# Mutations of a minibinder against 6-carboxy-5,6,7,8-tetrahydropterin synthase

The target was 6-carboxy-5,6,7,8-tetrahydropterin synthase from Alphaproteobacteria.

Target sequence: MSTFEVFREFYFEAAHALYDPEAPEGGKYRNLHGHSFRVRVTLRGEPTLEEQWVMDLGKLGRRLAELRERLDHSFLNDLEGLGKPTLENLCAYVWRDLAPDLPGLAEVGIFRDSCFEGCVYRGD

Starting binder sequence: HRPPPATGPNAISEAKAAKLIKEISEILLKMSKAKSKKEAEAYAAEVKAVLIKLKEGGVRPQYVIEDVNLNGVTKEAIKTFFQLADEVYQ

In silico complex, binder last:
Amino acid sequence: MSTFEVFREFYFEAAHALYDPEAPEGGKYRNLHGHSFRVRVTLRGEPTLEEQWVMDLGKLGRRLAELRERLDHSFLNDLEGLGKPTLENLCAYVWRDLAPDLPGLAEVGIFRDSCFEGCVYRGD
Amino acid sequence: HRPPPATGPNAISEAKAAKLIKEISEILLKMSKAKSKKEAEAYAAEVKAVLIKLKEGGVRPQYVIEDVNLNGVTKEAIKTFFQLADEVYQ
Repeated sequence: MSTFEVFREFYFEAAHALYDPEAPEGGKYRNLHGHSFRVRVTLRGEPTLEEQWVMDLGKLGRRLAELRERLDHSFLNDLEGLGKPTLENLCAYVWRDLAPDLPGLAEVGIFRDSCFEGCVYRGD
Repeated sequence: HRPPPATGPNAISEAKAAKLIKEISEILLKMSKAKSKKEAEAYAAEVKAVLIKLKEGGVRPQYVIEDVNLNGVTKEAIKTFFQLADEVYQ
């Protein structure tokens, strides 16, 4: 039996500031700027006999649109549970959001196409 | 090392792109201090015009989003900036 990985991607933009506890005025956010991220969500499994797909990618797309709505145009500093907005923490954040709804979830990738950086997380 | 900010047959120089991006930052600061809705809308139109120049100059939207300095800019003005960037680069 063959297994496949199928995926959808989306972009979002969000603002982020670094907190500097050493600031002269006593702790303040610095270096506020935007980030553009590309997110890839991958599911792994065997195609069903009836549909011949691992997952309905349209359904996946609709689920990802719900997540994107919360991330896009947001302030990363305000996202509860994210912590520091590192690529690793973003991957984990996205994984935790999607995993209850996507049993076949195999990988979350988050990439910064501006500088060819990325992080891939496959769960624990 | 980042790739060049602009690509394509009409690509502008990195120096020109940086100048336009700095202009956006300056306008966003003025927008944050606007005393009326009409004044804020005028600044939004200025931001959009500069974004159009960046797009026509081949500057990638990711570069613009990441390089505009937002220090001192209000959350409302930042959201307007993201929306304008979406409108121009769509």

All structures and binding outcomes described here were computational predictions rather than measurements.

## I65T

Relative to the starting design, I65T left the predicted association with the target about the same. In binder helix 3, I65 had rested against the target's strand residues E13, G34 and H35, with a backbone hydrogen bond to G34. Threonine lost that bond but kept the packing, reached target S36 and hydrogen-bonded to E13. Its similar β-branched shape may explain the tolerance. The starting sequence remained the working design.

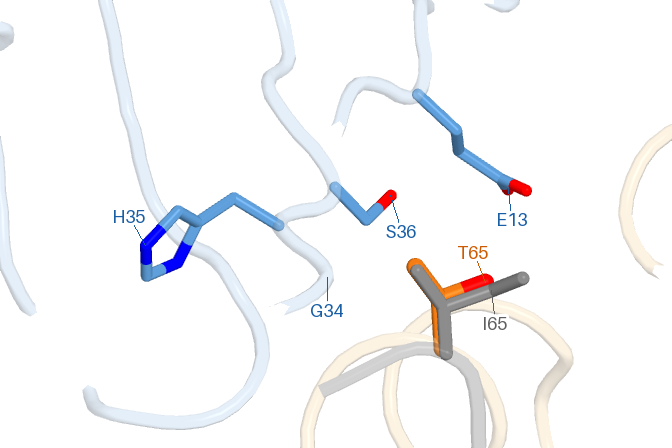
I65T is shown with the old side chain in gray, the new one in orange, and target E13, G34, H35 and S36 in blue. The close-ups each come from a single predicted structure, whose polar contacts are dashed; a bond that most other predictions lack is treated as absent in the text.

## Q62D

With Q62D, the modelled interaction was essentially undisturbed. Q62, in binder helix 3, had touched target S36 and S114, whereas the shorter aspartate kept only S114. The S36 contact therefore seemed dispensable. The mutation was not carried forward.

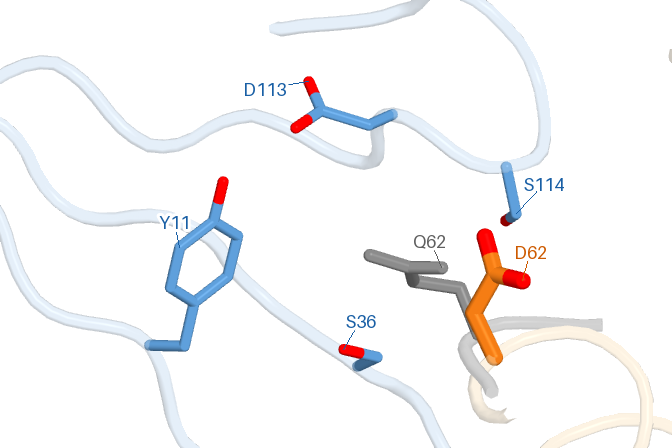
Q62D is shown with target Y11, S36, D113 and S114.

## I65H

When the binder was modified through I65H, its predicted affinity fell. Histidine could not be placed reliably, so its contacts were unknown. Its flat, polar ring may have fitted poorly where isoleucine had met target E13, G34 and H35. The working design kept I65.

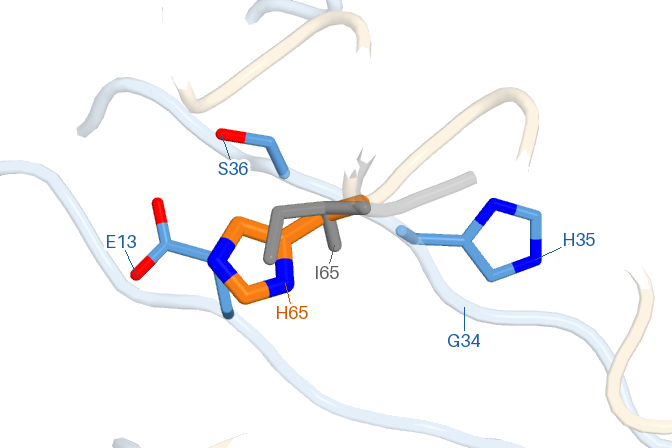
I65H is shown with target E13, G34, H35 and S36.

## K75L

Introducing K75L was predicted to weaken binding. In binder helix 4, K75 had lain against target F75 and formed a salt bridge with target D78. No dependable structure emerged for the mutant, but leucine cannot form such a bridge, which suggested that the charge mattered. Lysine was retained.

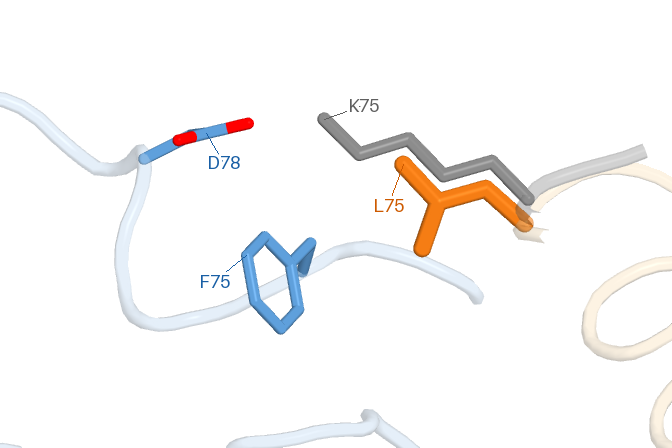
Binder K75L is shown with target F75 and D78.

## Q83L

Compared with the working design, Q83L did not appreciably alter the computed association. Q83, in binder helix 4, had only grazed target H73. Leucine made fuller contact with it, and binder Q62 gained a contact with target D113. The added packing brought no evident benefit, and the mutation was set aside.

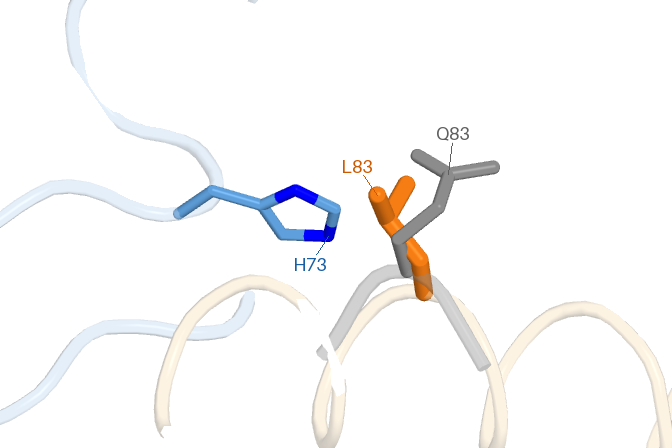
Q83L is shown with target H73.

## I65K

Due to I65K, the predicted interaction was severely undermined. Lysine might in principle have paired with target E13, but no reliable binding geometry was found. A long, charged side chain was probably a poor substitute for isoleucine's close packing on target G34 and H35. The mutation was discarded.

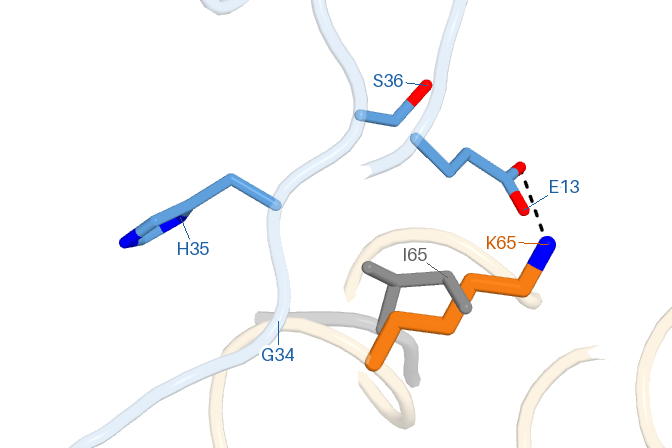
I65K is shown with target E13, G34, H35 and S36.

## L70Y

The binder was next modified through L70Y, and its predicted affinity rose. L70, in the binder loop between helices 3 and 4, had contacted target L32 and H33 and shared a backbone hydrogen bond with L32. Tyrosine gave up that bond but extended the packing to target G34, suggesting that a broad aromatic ring covered this strand better.

Nearby, binder Y63 came against target S114, and binder E66 exchanged its hydrogen bond to S114 for one to target H35. Binder R2 lost contact with target C115, and binder N71 lost its bond to the backbone of target N31. The L70Y mutant became the working design.

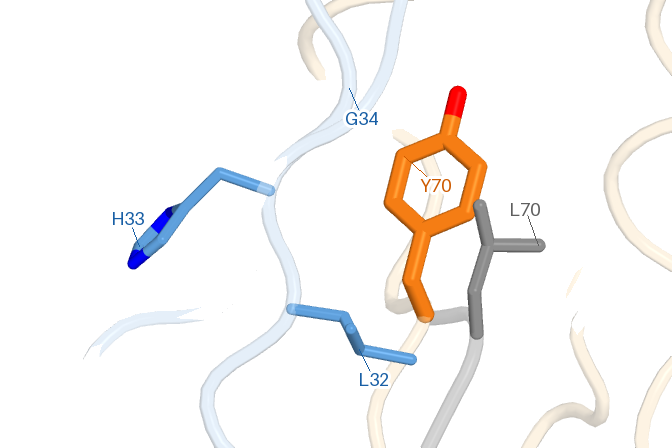
L70Y is shown with target L32, H33 and G34.

## E66Q

With E66Q introduced, binding was expected to stay about the same. E66, in binder helix 3, had formed a salt bridge with target R112 and hydrogen bonds to target H35 and the S36 backbone. Glutamine lost these, but stayed against target S114 and hydrogen-bonded to it. A negative charge thus appeared unnecessary here. The mutation was not adopted.

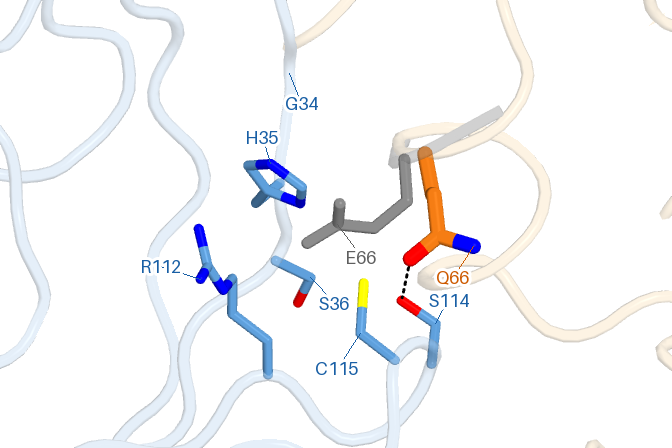
E66Q is shown with target H35, S36, R112 and S114.

## I65Y

Relative to the working design, I65Y weakened the predicted association. Isoleucine had spanned target E13, G34, H35 and S36, whereas tyrosine touched only E13. Binder F82 and Q83 also lost contact with target E13 and H73, respectively. The ring was probably too bulky to let the binder sit closely against the strands, and I65 was kept.

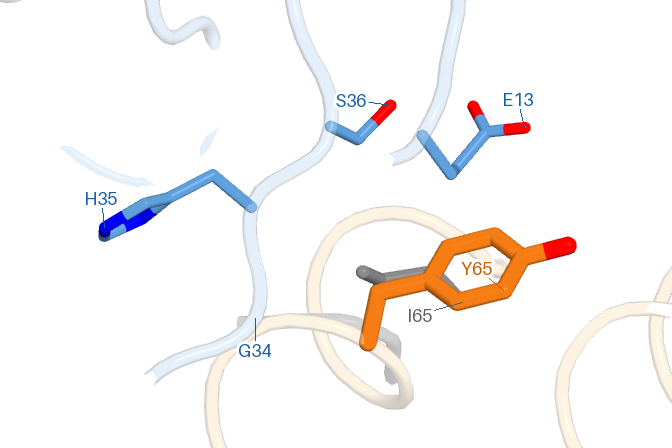
I65Y is shown with target E13, G34, H35 and S36.

## F82M

Owing to F82M, the modelled interaction was undermined. From binder helix 4, F82 had covered target E13, A14, A15 and H73. Methionine kept all but A15. A rigid, flat ring plausibly covered the small alanines better than a narrow, flexible chain could, and phenylalanine stayed in the working design.

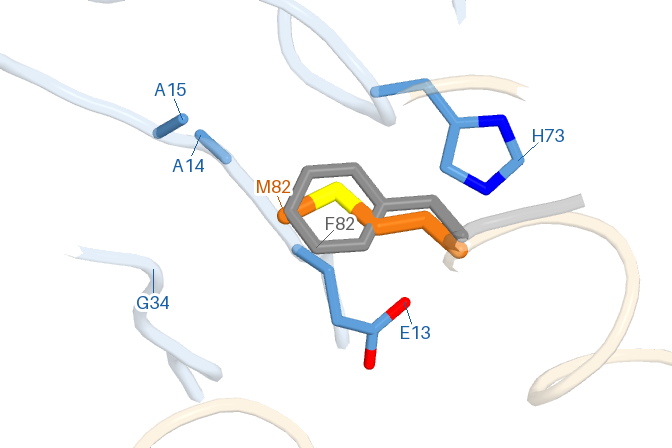
F82M is shown with target E13, A14, A15, G34 and H73.

## Q62M/E66D

Through Q62M/E66D, the binder's computed affinity rose. Both mutations lay in helix 3. Q62 had by this stage rested on target Y11 and S36, whereas methionine lay against the target loop at D113 and S114. Aspartate preserved glutamate's hydrogen bond to target H35 and salt bridge with target R112, lost its packing contacts, and bonded to S114 instead of the S36 backbone.

A flexible nonpolar chain beside a shorter acid may have suited this loop better, but neither mutation was tested alone, so neither could be given the credit. Both were carried forward.

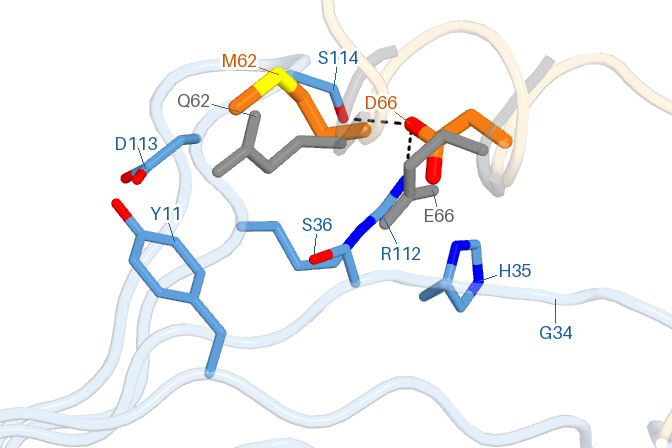
Q62M/E66D is shown with target Y11, H35, S36, R112, D113 and S114.

## I65N

Introducing I65N was predicted to weaken binding greatly. Isoleucine had still been seated on target E13, G34 and H35, while the mutant gave no trustworthy arrangement. Asparagine is small and polar like the tolerated threonine but lacks its β-branch and methyl group, so shape appeared to matter as well as size. The working design was unchanged.

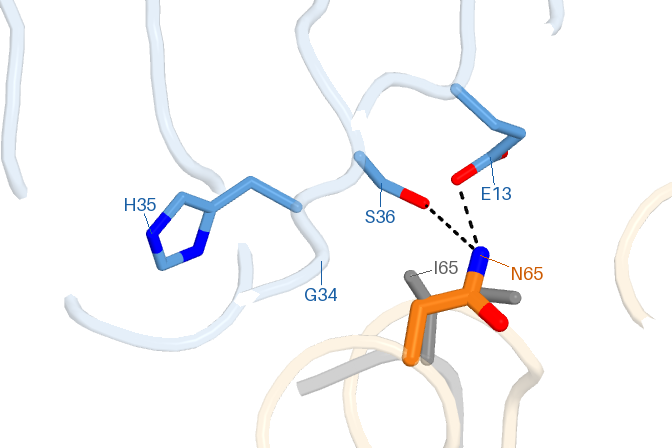
I65N is shown with target E13, G34, H35 and S36.

## I65V/F82R

Against the working design, I65V/F82R sharply weakened the computed association. Neither new side chain could be located with confidence. Valine was a conservative change beside target G34 and H35, whereas arginine replaced the ring covering target A14 and A15 with a charged chain. Chemistry made F82R the likelier cause, but the effects were not separated. Neither mutation was kept.

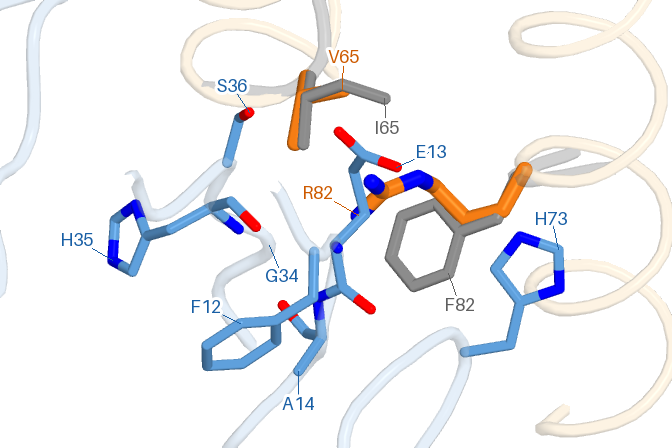
I65V/F82R is laid onto the earlier design's pose, with target E13, A14, G34, H35 and H73.

## Y70R

Due to Y70R, the predicted interaction was badly undermined. The binder's tyrosine had lain along target L32, H33 and G34, and the position of arginine remained uncertain. Since both leucine and tyrosine had been accommodated, this surface seemed to prefer an uncharged, largely hydrophobic partner. Y70 was retained.

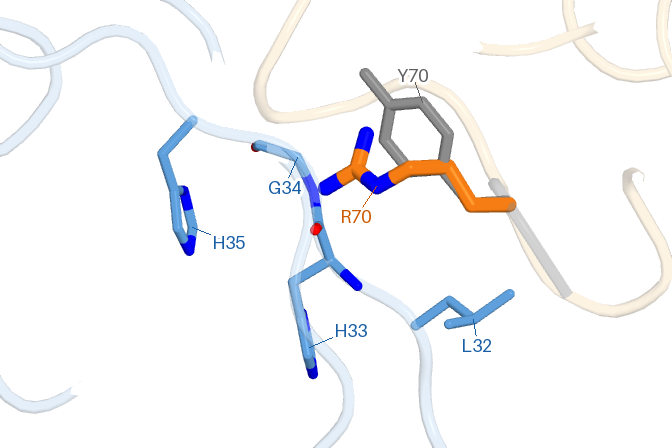
Y70R is laid onto the earlier design's pose, with target L32, H33, G34 and H35.

## I78R

When the binder was modified through I78R, its predicted affinity fell steeply. I78, in helix 4, had only brushed target A15 and L32 in the working design, and the mutant yielded no reliable complex, so contacts did not explain the loss. Arginine may have put bulk and charge into a nonpolar space or disturbed the binder's fold. It was not carried forward.

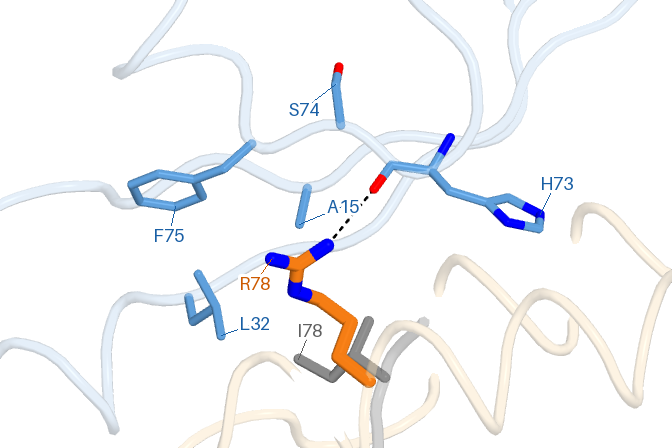
I78R is shown with target A15, L32, H73, S74 and F75.

## Y63T/N71M

With Y63T/N71M introduced, binding was expected to weaken. In binder helix 3, threonine scarcely reached target S114, on which tyrosine had rested. In the following loop, methionine lost asparagine's hydrogen bond to the backbone of target L32 and only skimmed target R30 and N31. Either loss could have mattered, and new packing by binder P3 and D66 around target S114 evidently did not compensate. Both mutations were dropped.

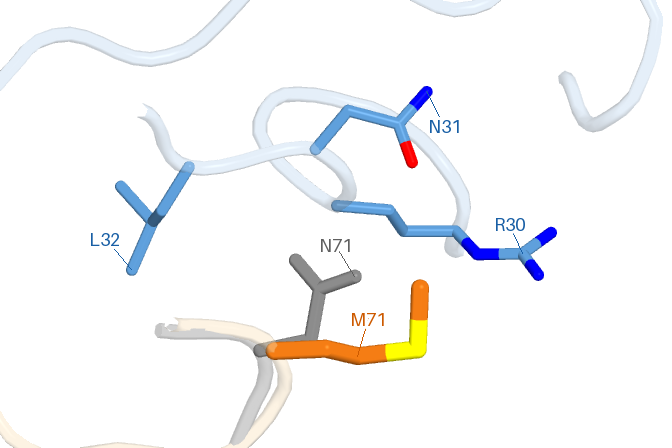
N71M is shown with target R30, N31 and L32.

## N71M/I78L

Relative to the working design, N71M/I78L greatly weakened the modelled association. No dependable binding mode emerged. Methionine again removed the binder amide that had bonded to target L32, while leucine reshaped a side chain lying near target A15 and L32. The recurrence of N71M cast suspicion on it, although it was never isolated. Neither mutation was adopted.

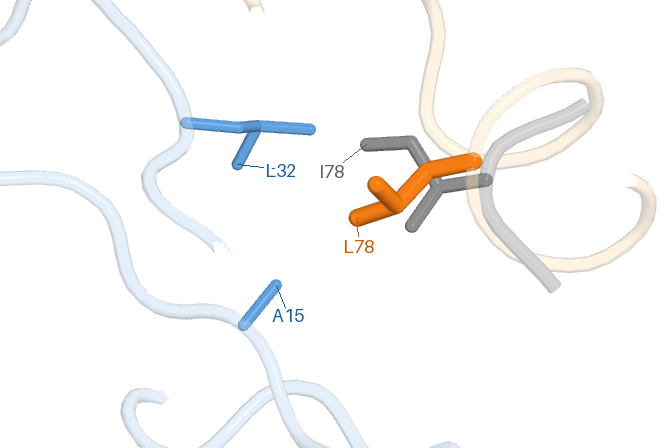
I78L is shown with target A15 and L32.

## P61K

Due to P61K, the predicted interaction was strongly reinforced. Proline, at the start of binder helix 3, had made no lasting contact with the target. Lysine formed a salt bridge with target E13, while the bridge between binder D66 and target R112 was lost. E13 also lay near the like-charged binder D86, so a positive partner may have been especially favorable there. Replacing proline could also have affected the helix itself. The mutation was kept.

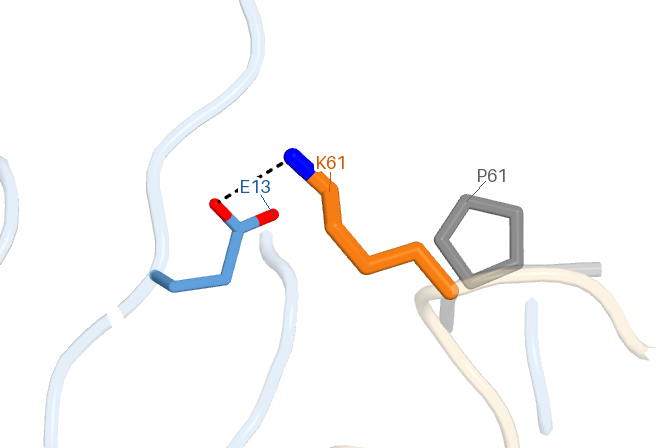
P61K is shown with target E13.

## P61K/Q62M/E66D/L70Y

The best design overall combined P61K/Q62M/E66D/L70Y. It was predicted to bind far better than the starting design, and its interface was modelled with confidence.

Final binder sequence: HRPPPATGPNAISEAKAAKLIKEISEILLKMSKAKSKKEAEAYAAEVKAVLIKLKEGGVRKMYVIDDVNYNGVTKEAIKTFFQLADEVYQ

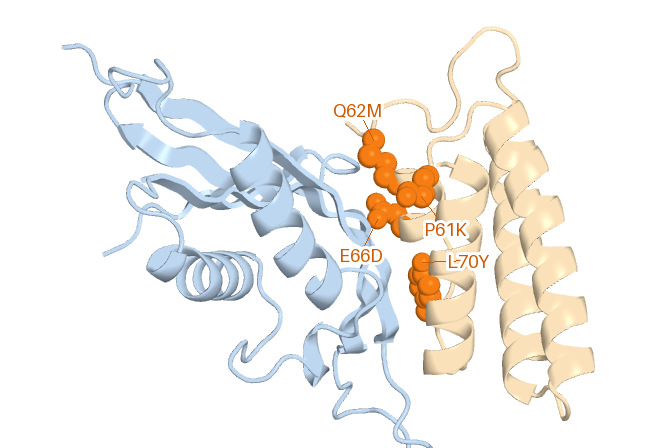
The whole final complex is shown with the target in pale blue, the binder in pale orange, and side chains that differ from the start as orange spheres.

Against this target, the predictions favored close packing on the strand segments E13–A15 and L32–H35, supported by specific polar contacts. On the binder, this meant a compact β-branched isoleucine or threonine at position 65, tyrosine at 70 along target L32–G34, and phenylalanine at 82 over target A14, A15 and H73. Lysines were favored at binder positions 61 and 75, opposite target E13 and D78. Binder M62 and D66 were favored as a pair beside target S114. Keeping binder Y63, N71 and I78 also appeared prudent, although much of that evidence came from double mutations.

The predictions disfavored rings, lysine or asparagine at binder position 65, arginine at 70 or 78, leucine at 75 and methionine at 82. Extra packing on target H73 from binder position 83 offered little, and the salt bridge to target R112 appeared expendable. Added positive charge was favored where it reached an acidic target residue from a previously unused position, and disfavored where it replaced a hydrophobic or aromatic side chain at the interface.